Interviewer: We begin with a 73-residue minibinder against a MarR family transcriptional regulator.

The target sequence: MDADHAVERLTRSIEDFNSVFIRLPGTDRLSFSALSVLHTLSRRGPCRLSELVRTEQIKQPALTAAVSKLERDRLLVRGPDPSDGRAVLLSLTDIGRQLVVGRHTERADRLRALIDQLPAGRRKRLLGIAGVLDDIVSLADQQRPTDRQDPDHRQDLDDERTRP

The starting binder: NKRRRLIKRMIKIIIRLYFIVRRRRRKVERKLERAGSSSRKGKKLRKIIEILEKIMQKLVRILERLQRLLRQV

How does it sit?

Designer: Every structure and outcome here is a model's prediction rather than a measurement. The binder uses two helices. On the first, I15, Y18 and F19 cover the target's I95, Q98 and L99, and Y18 hydrogen-bonds to the backbone of target D73. Binder R22 forms salt bridges with D28 and D73, and R25 with D73. On the second helix, V60 and E64 meet target R74, L63 rests against I95, and Q67 hydrogen-bonds to D94.

Interviewer: Each step alters the working design, the best so far. Does V60L render the binder less effective at binding the target?

Designer: Yes, far less effective, the prediction says. Binder V60 lies against target R74, and with leucine the model finds no convincing placement. The longer side chain may not fit there. Valine stays.

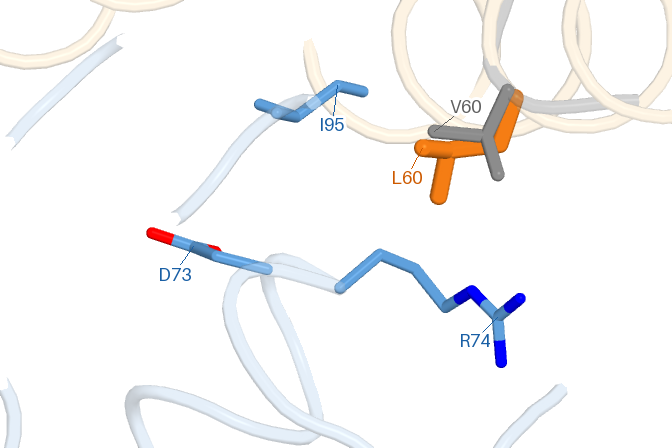
V60L laid onto the earlier pose near target D73, R74 and I95, with the old side chain gray, the new one orange and target residues blue. These views use one predicted model apiece and draw its polar contacts as dashes; the description keeps to bonds found in a majority of the models.

Interviewer: Which direction does the affinity move with R26N?

Designer: Upward, as modelled. On the first helix, the arginine grazes target R29, while asparagine grazes D28. Such faint contacts explain little, though removing a positive charge beside R29 may help. R26N enters the working design.

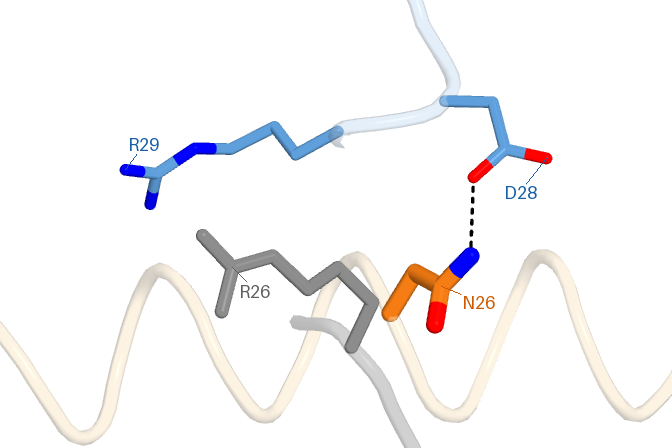
R26N beside target D28 and R29.

Interviewer: With Y18R+E53Y, is binding tightened or loosened?

Designer: Greatly loosened, by the look of the prediction, with no reliable pose. The pair replaces Y18, with its hold on target D73 and I95, and second-helix E53, which forms a salt bridge with target R72. Either loss could matter, and neither substitution is kept.

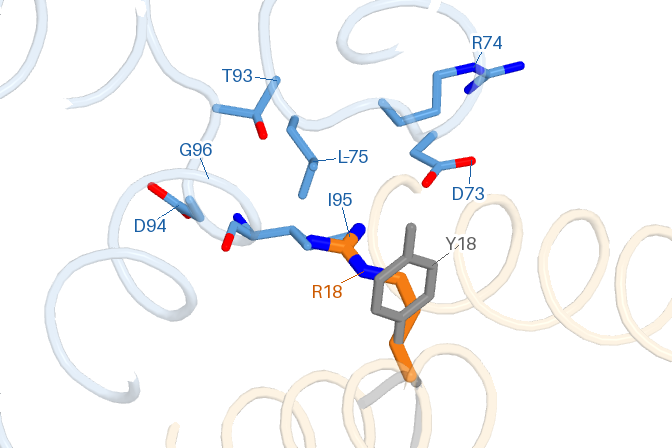
Y18R laid onto the earlier pose near target D73, R74 and I95.

Interviewer: Does E53D render the binder less effective?

Designer: Yes, much less in the model, which cannot place it with confidence. Aspartate keeps the charge but is one carbon shorter, so reaching target R72 may take glutamate's length. E53 stays.

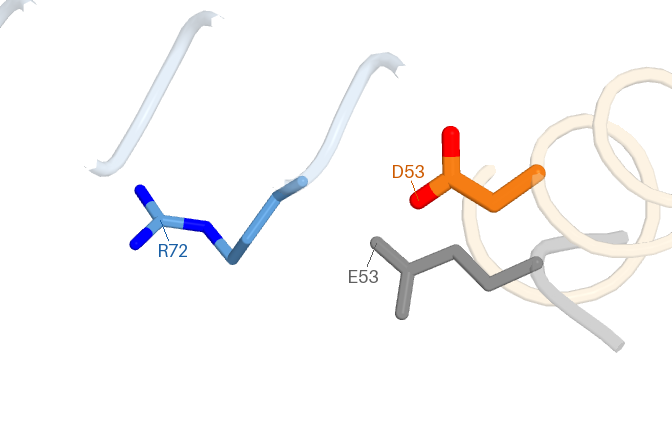
E53D with target R72.

Interviewer: Which direction does the affinity move with R22N?

Designer: Downward, in the prediction. The salt bridges to target D28 and D73 vanish, asparagine finds no lasting partner, and the binder adopts a different pose. A short polar side chain presumably cannot fill the space that arginine's long stem occupies. R22N is dropped.

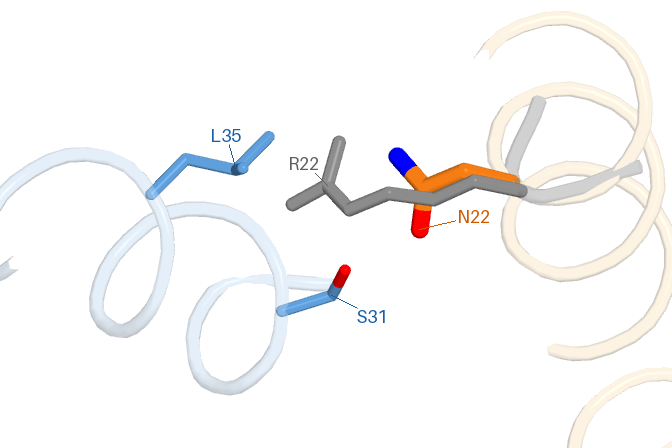
R22N, with the old binder laid onto the new pose, near target S31 and L35.

Interviewer: With R30E+M56L+Q67M, is binding tightened or loosened?

Designer: Loosened, as computed. On the first helix, E30 adds a salt bridge to its contact with target R29, and V60 newly touches I95. But L56 loses methionine's faint contact with D73, and M67 merely rests against D94, where glutamine made a hydrogen bond. The blame cannot be divided, and all three are set aside.

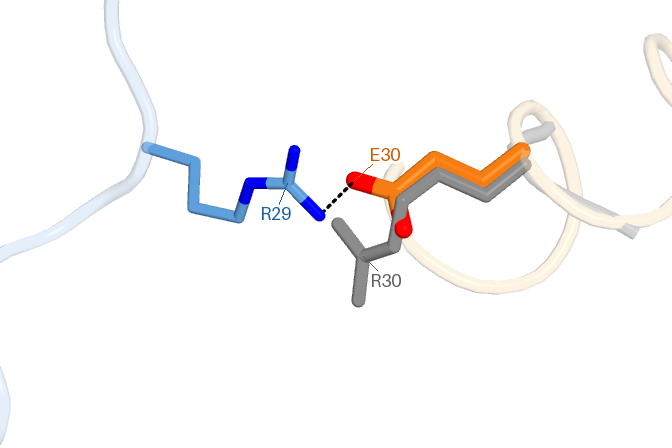
R30E, with the old binder laid onto the new pose, near target R29.

Interviewer: Does I14A render the binder less effective?

Designer: No; it is predicted to be about equally effective. Neither side chain at this first-helix position holds a contact with the target, which probably explains the indifference. The working design keeps I14.

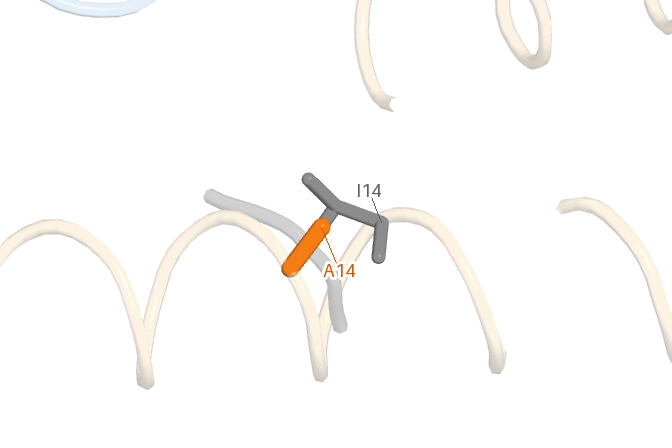
I14A, with no target residue close enough to be drawn.

Interviewer: Which direction does the affinity move with R22Y+E33I+M56E?

Designer: Steeply downward in the model, leaving no trustworthy pose. The substitutions remove R22's salt bridges to target D28 and D73, and E33's to target R29. They also put an acid at binder position 56, near the acidic D73. Repulsion or tyrosine's bulk could be responsible. None is retained.

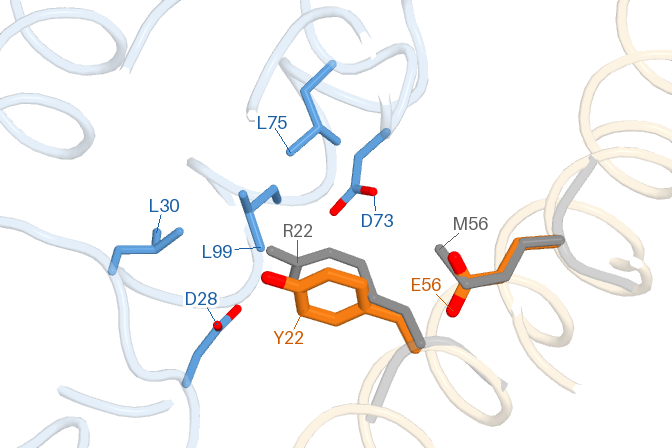
R22Y and M56E laid onto the earlier pose near target D28, L30, D73 and L75.

Interviewer: With E33I alone, is binding tightened or loosened?

Designer: Seemingly neither, going by the prediction. The salt bridge to target R29 goes and isoleucine makes no replacement contact, so that bridge looks dispensable. This shifts suspicion for the previous step toward R22Y or M56E. With nothing gained, E33 stays.

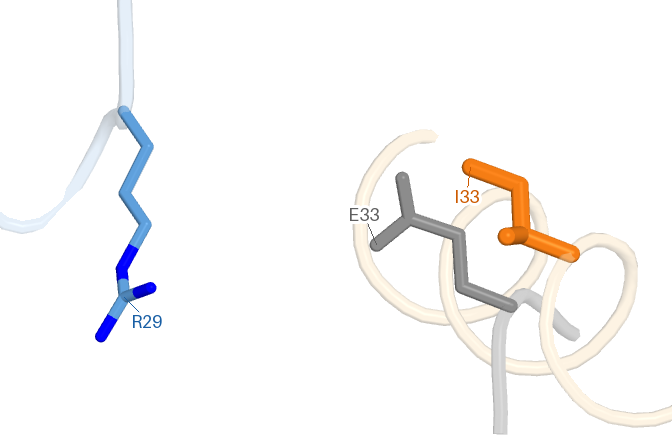
E33I near target R29.

Interviewer: Does F19W+R30N render the binder less effective?

Designer: Yes, far less, as modelled. Binder F19 touches target I95, Q98 and L99, but tryptophan keeps only L99, and N30 loses arginine's contact with R29. The larger ring may sit poorly on this patch, though the pair doesn't isolate it. Both are discarded.

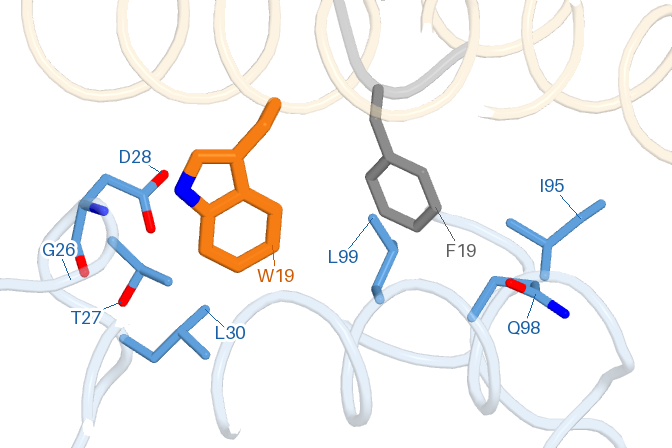
F19W among target D28, L30, I95, Q98 and L99.

Interviewer: Which direction does the affinity move with F19L+R23G+K27L?

Designer: Upward, the model says. L19 keeps phenylalanine's contacts with target I95, Q98 and L99. Binder I15 now also reaches D94 and I95, and R22 lies against D73. First-helix positions 23 and 27 have no stable contact before or after, but shed positive charge. Smaller side chains may let the helix settle closer, although no single substitution can claim the gain. All three carry forward.

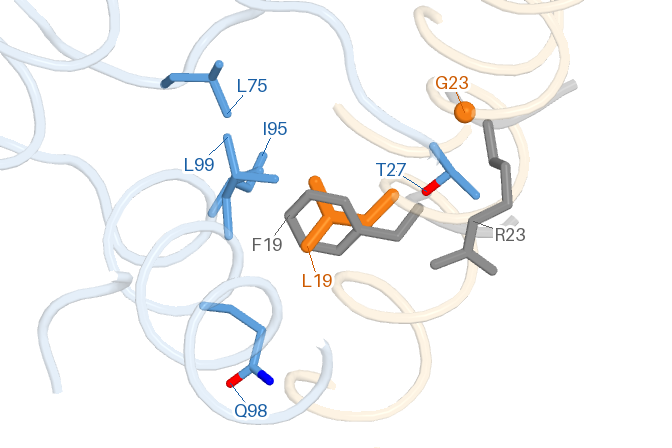
F19L and R23G near target T27, L75, I95, Q98 and L99.

Interviewer: With E29S, is binding tightened or loosened?

Designer: Neither, it seems from the prediction. Binder E29, on the first helix, only brushes target R72, and serine loses that touch, so there is apparently little to give up. E29 remains.

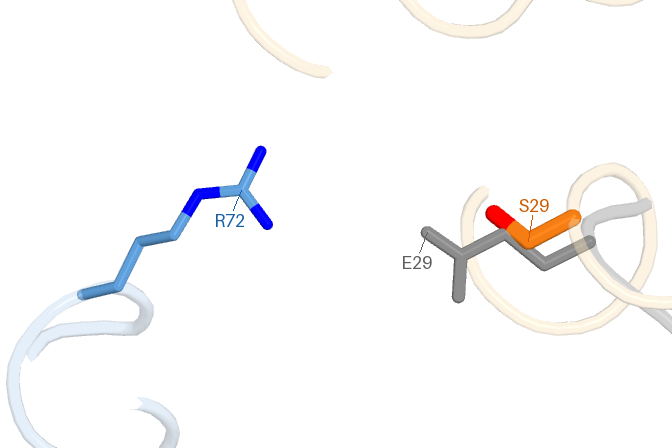
E29S near target R72.

Interviewer: Does E29D+R30M render the binder less effective?

Designer: No; about equally effective, as computed. D29 loses the same faint touch with target R72. Binder position 30 trades a hydrogen bond to the backbone of T27 for methionine's contact with R29, perhaps an even exchange. The working design is unchanged.

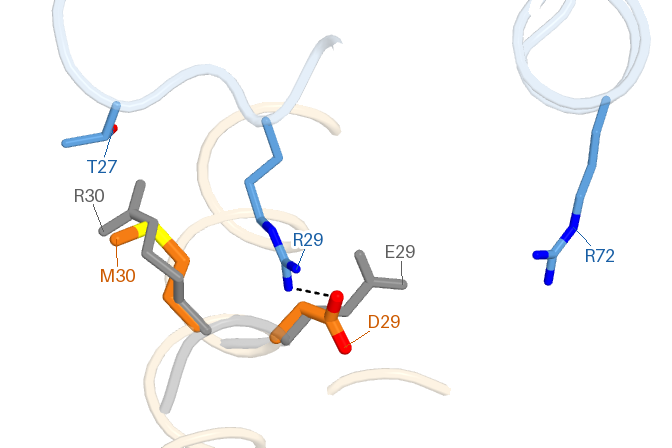
R30M and E29D near target T27, R29 and R72.

Interviewer: Which direction does the affinity move with R22L+L63I?

Designer: Upward, by prediction. L22 gives up both salt bridges yet nestles against target D28 and D73, while I63 keeps leucine's contact with I95. Binder N26 now hydrogen-bonds to the backbone of D28, replacing its earlier bond to that residue, and touches R29. R25 comes near the like-charged target K69. I infer that fit matters more than charge at position 22, though L63I may share the credit. Both join the working design.

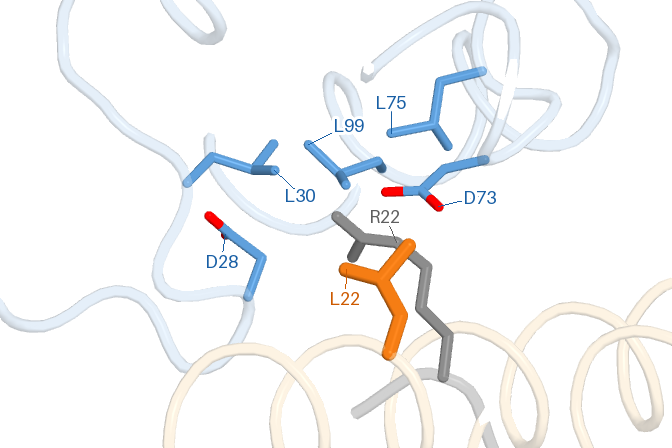
R22L among target D28, L30, D73, L75 and L99.

Interviewer: With I15T+N26Y+R30W, is binding tightened or loosened?

Designer: Loosened, by the look of the model. T15 keeps target I95 and Q98 but loses D94. Y26 reaches L30 and K69 and hydrogen-bonds to D73, abandoning the backbone bond to D28. W30 still touches R29 but loses arginine's bond to its backbone. Binder L22 gains L75, while L27 loses R29. The new contacts may not repay those backbone bonds, and the set is dropped.

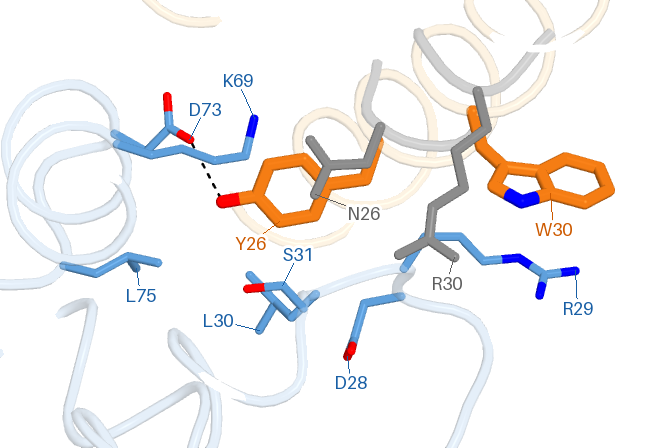
N26Y and R30W near target D28, R29, L30, K69 and D73.

Interviewer: Does L19F+G23E+R30V render the binder less effective?

Designer: Yes, far less in the prediction. F19 actually touches more, adding target L75 and Q98 to I95 and L99. But E23 loses glycine's light contact with the T27 to R29 loop, V30 lets go of R29, and binder N26 loses its backbone bond to D28. Binder E29 switches from K69 to R72, which also pairs with E53 and lies near R25's like charge. Losing the loop plausibly outweighs these gains. None is kept.

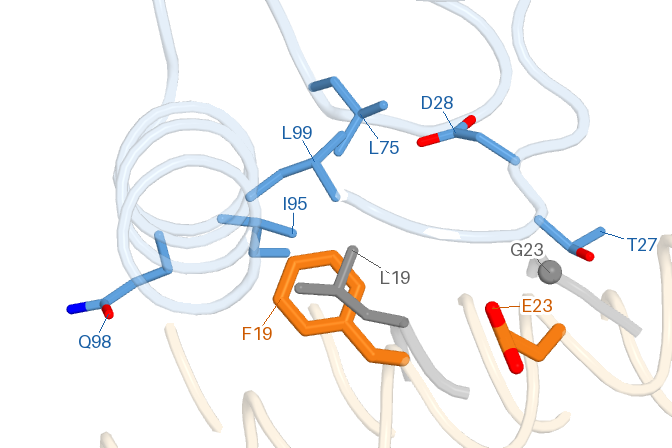
L19F and G23E near target T27, D28, L75, I95, Q98 and L99.

Interviewer: Which direction does the affinity move with Y18E+Q67Y?

Designer: Sharply downward, as modelled, with no dependable pose. Q67 only skims target D94 by now, whereas Y18 holds both D73 and I95. Replacing that ring with an acid near D73 is the likelier cause, though Q67Y may contribute. Both are left out.

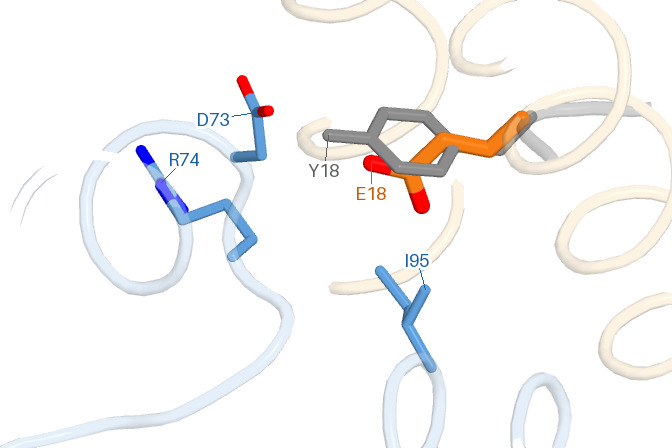
Y18E laid onto the earlier pose near target D73, R74 and I95.

Interviewer: With Y18I, is binding tightened or loosened?

Designer: Loosened, the prediction suggests. Isoleucine cannot make tyrosine's hydrogen bond to the backbone of target D73, and it leaves I95 for L99. The pose shifts: binder I15 and L19 both lose I95, with I15 moving to L99 and L19 reaching R103, while L22 meets L30. Tyrosine seems to keep the helix in register, and it stays.

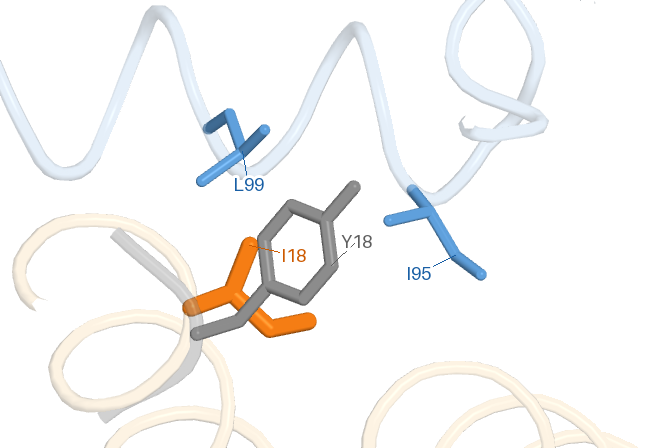
Y18I, with the old binder laid onto the new pose, near target I95 and L99.

Interviewer: Which design comes out best overall?

Designer: The one carrying F19L+R22L+R23G+R26N+K27L+L63I. It is predicted to bind far better than the start, with a confidently modelled interface.

The final binder: NKRRRLIKRMIKIIIRLYLIVLGRRNLVERKLERAGSSSRKGKKLRKIIEILEKIMQKLVRIIERLQRLLRQV

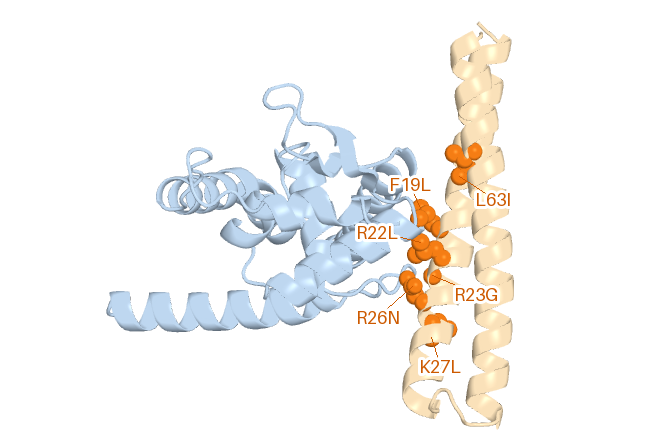
The whole final complex, target pale blue and binder pale orange, with side chains that differ from the start as orange spheres.

Interviewer: So what does this target want from a binder?

Designer: The predictions favor covering target I95 and its neighbors with moderately sized hydrophobic side chains: binder I15, L19 and I63. They favor tyrosine at 18, whose ring meets I95 while its hydrogen bond holds the backbone of D73, and leucine at 22 against D28 and D73, with R25 supplying a salt bridge to D73. Along the target's D28 and R29 loop, they favor N26 and R30 bonding to the backbone, beside G23 and L27, although several of these choices appear only in combination. On the second helix, they favor compact V60 and acidic E64 at target R74, and glutamate over aspartate at 53. Binder positions 14, 29 and 33 tolerate the changes tried.

The predictions argue against replacing Y18, lengthening V60 or putting asparagine at 22 and, less certainly, against large rings at 19 and 22. Extra contacts or salt bridges are not enough in themselves: the models favor side chains that fit closely and preserve the hydrogen bonds to the target's backbone.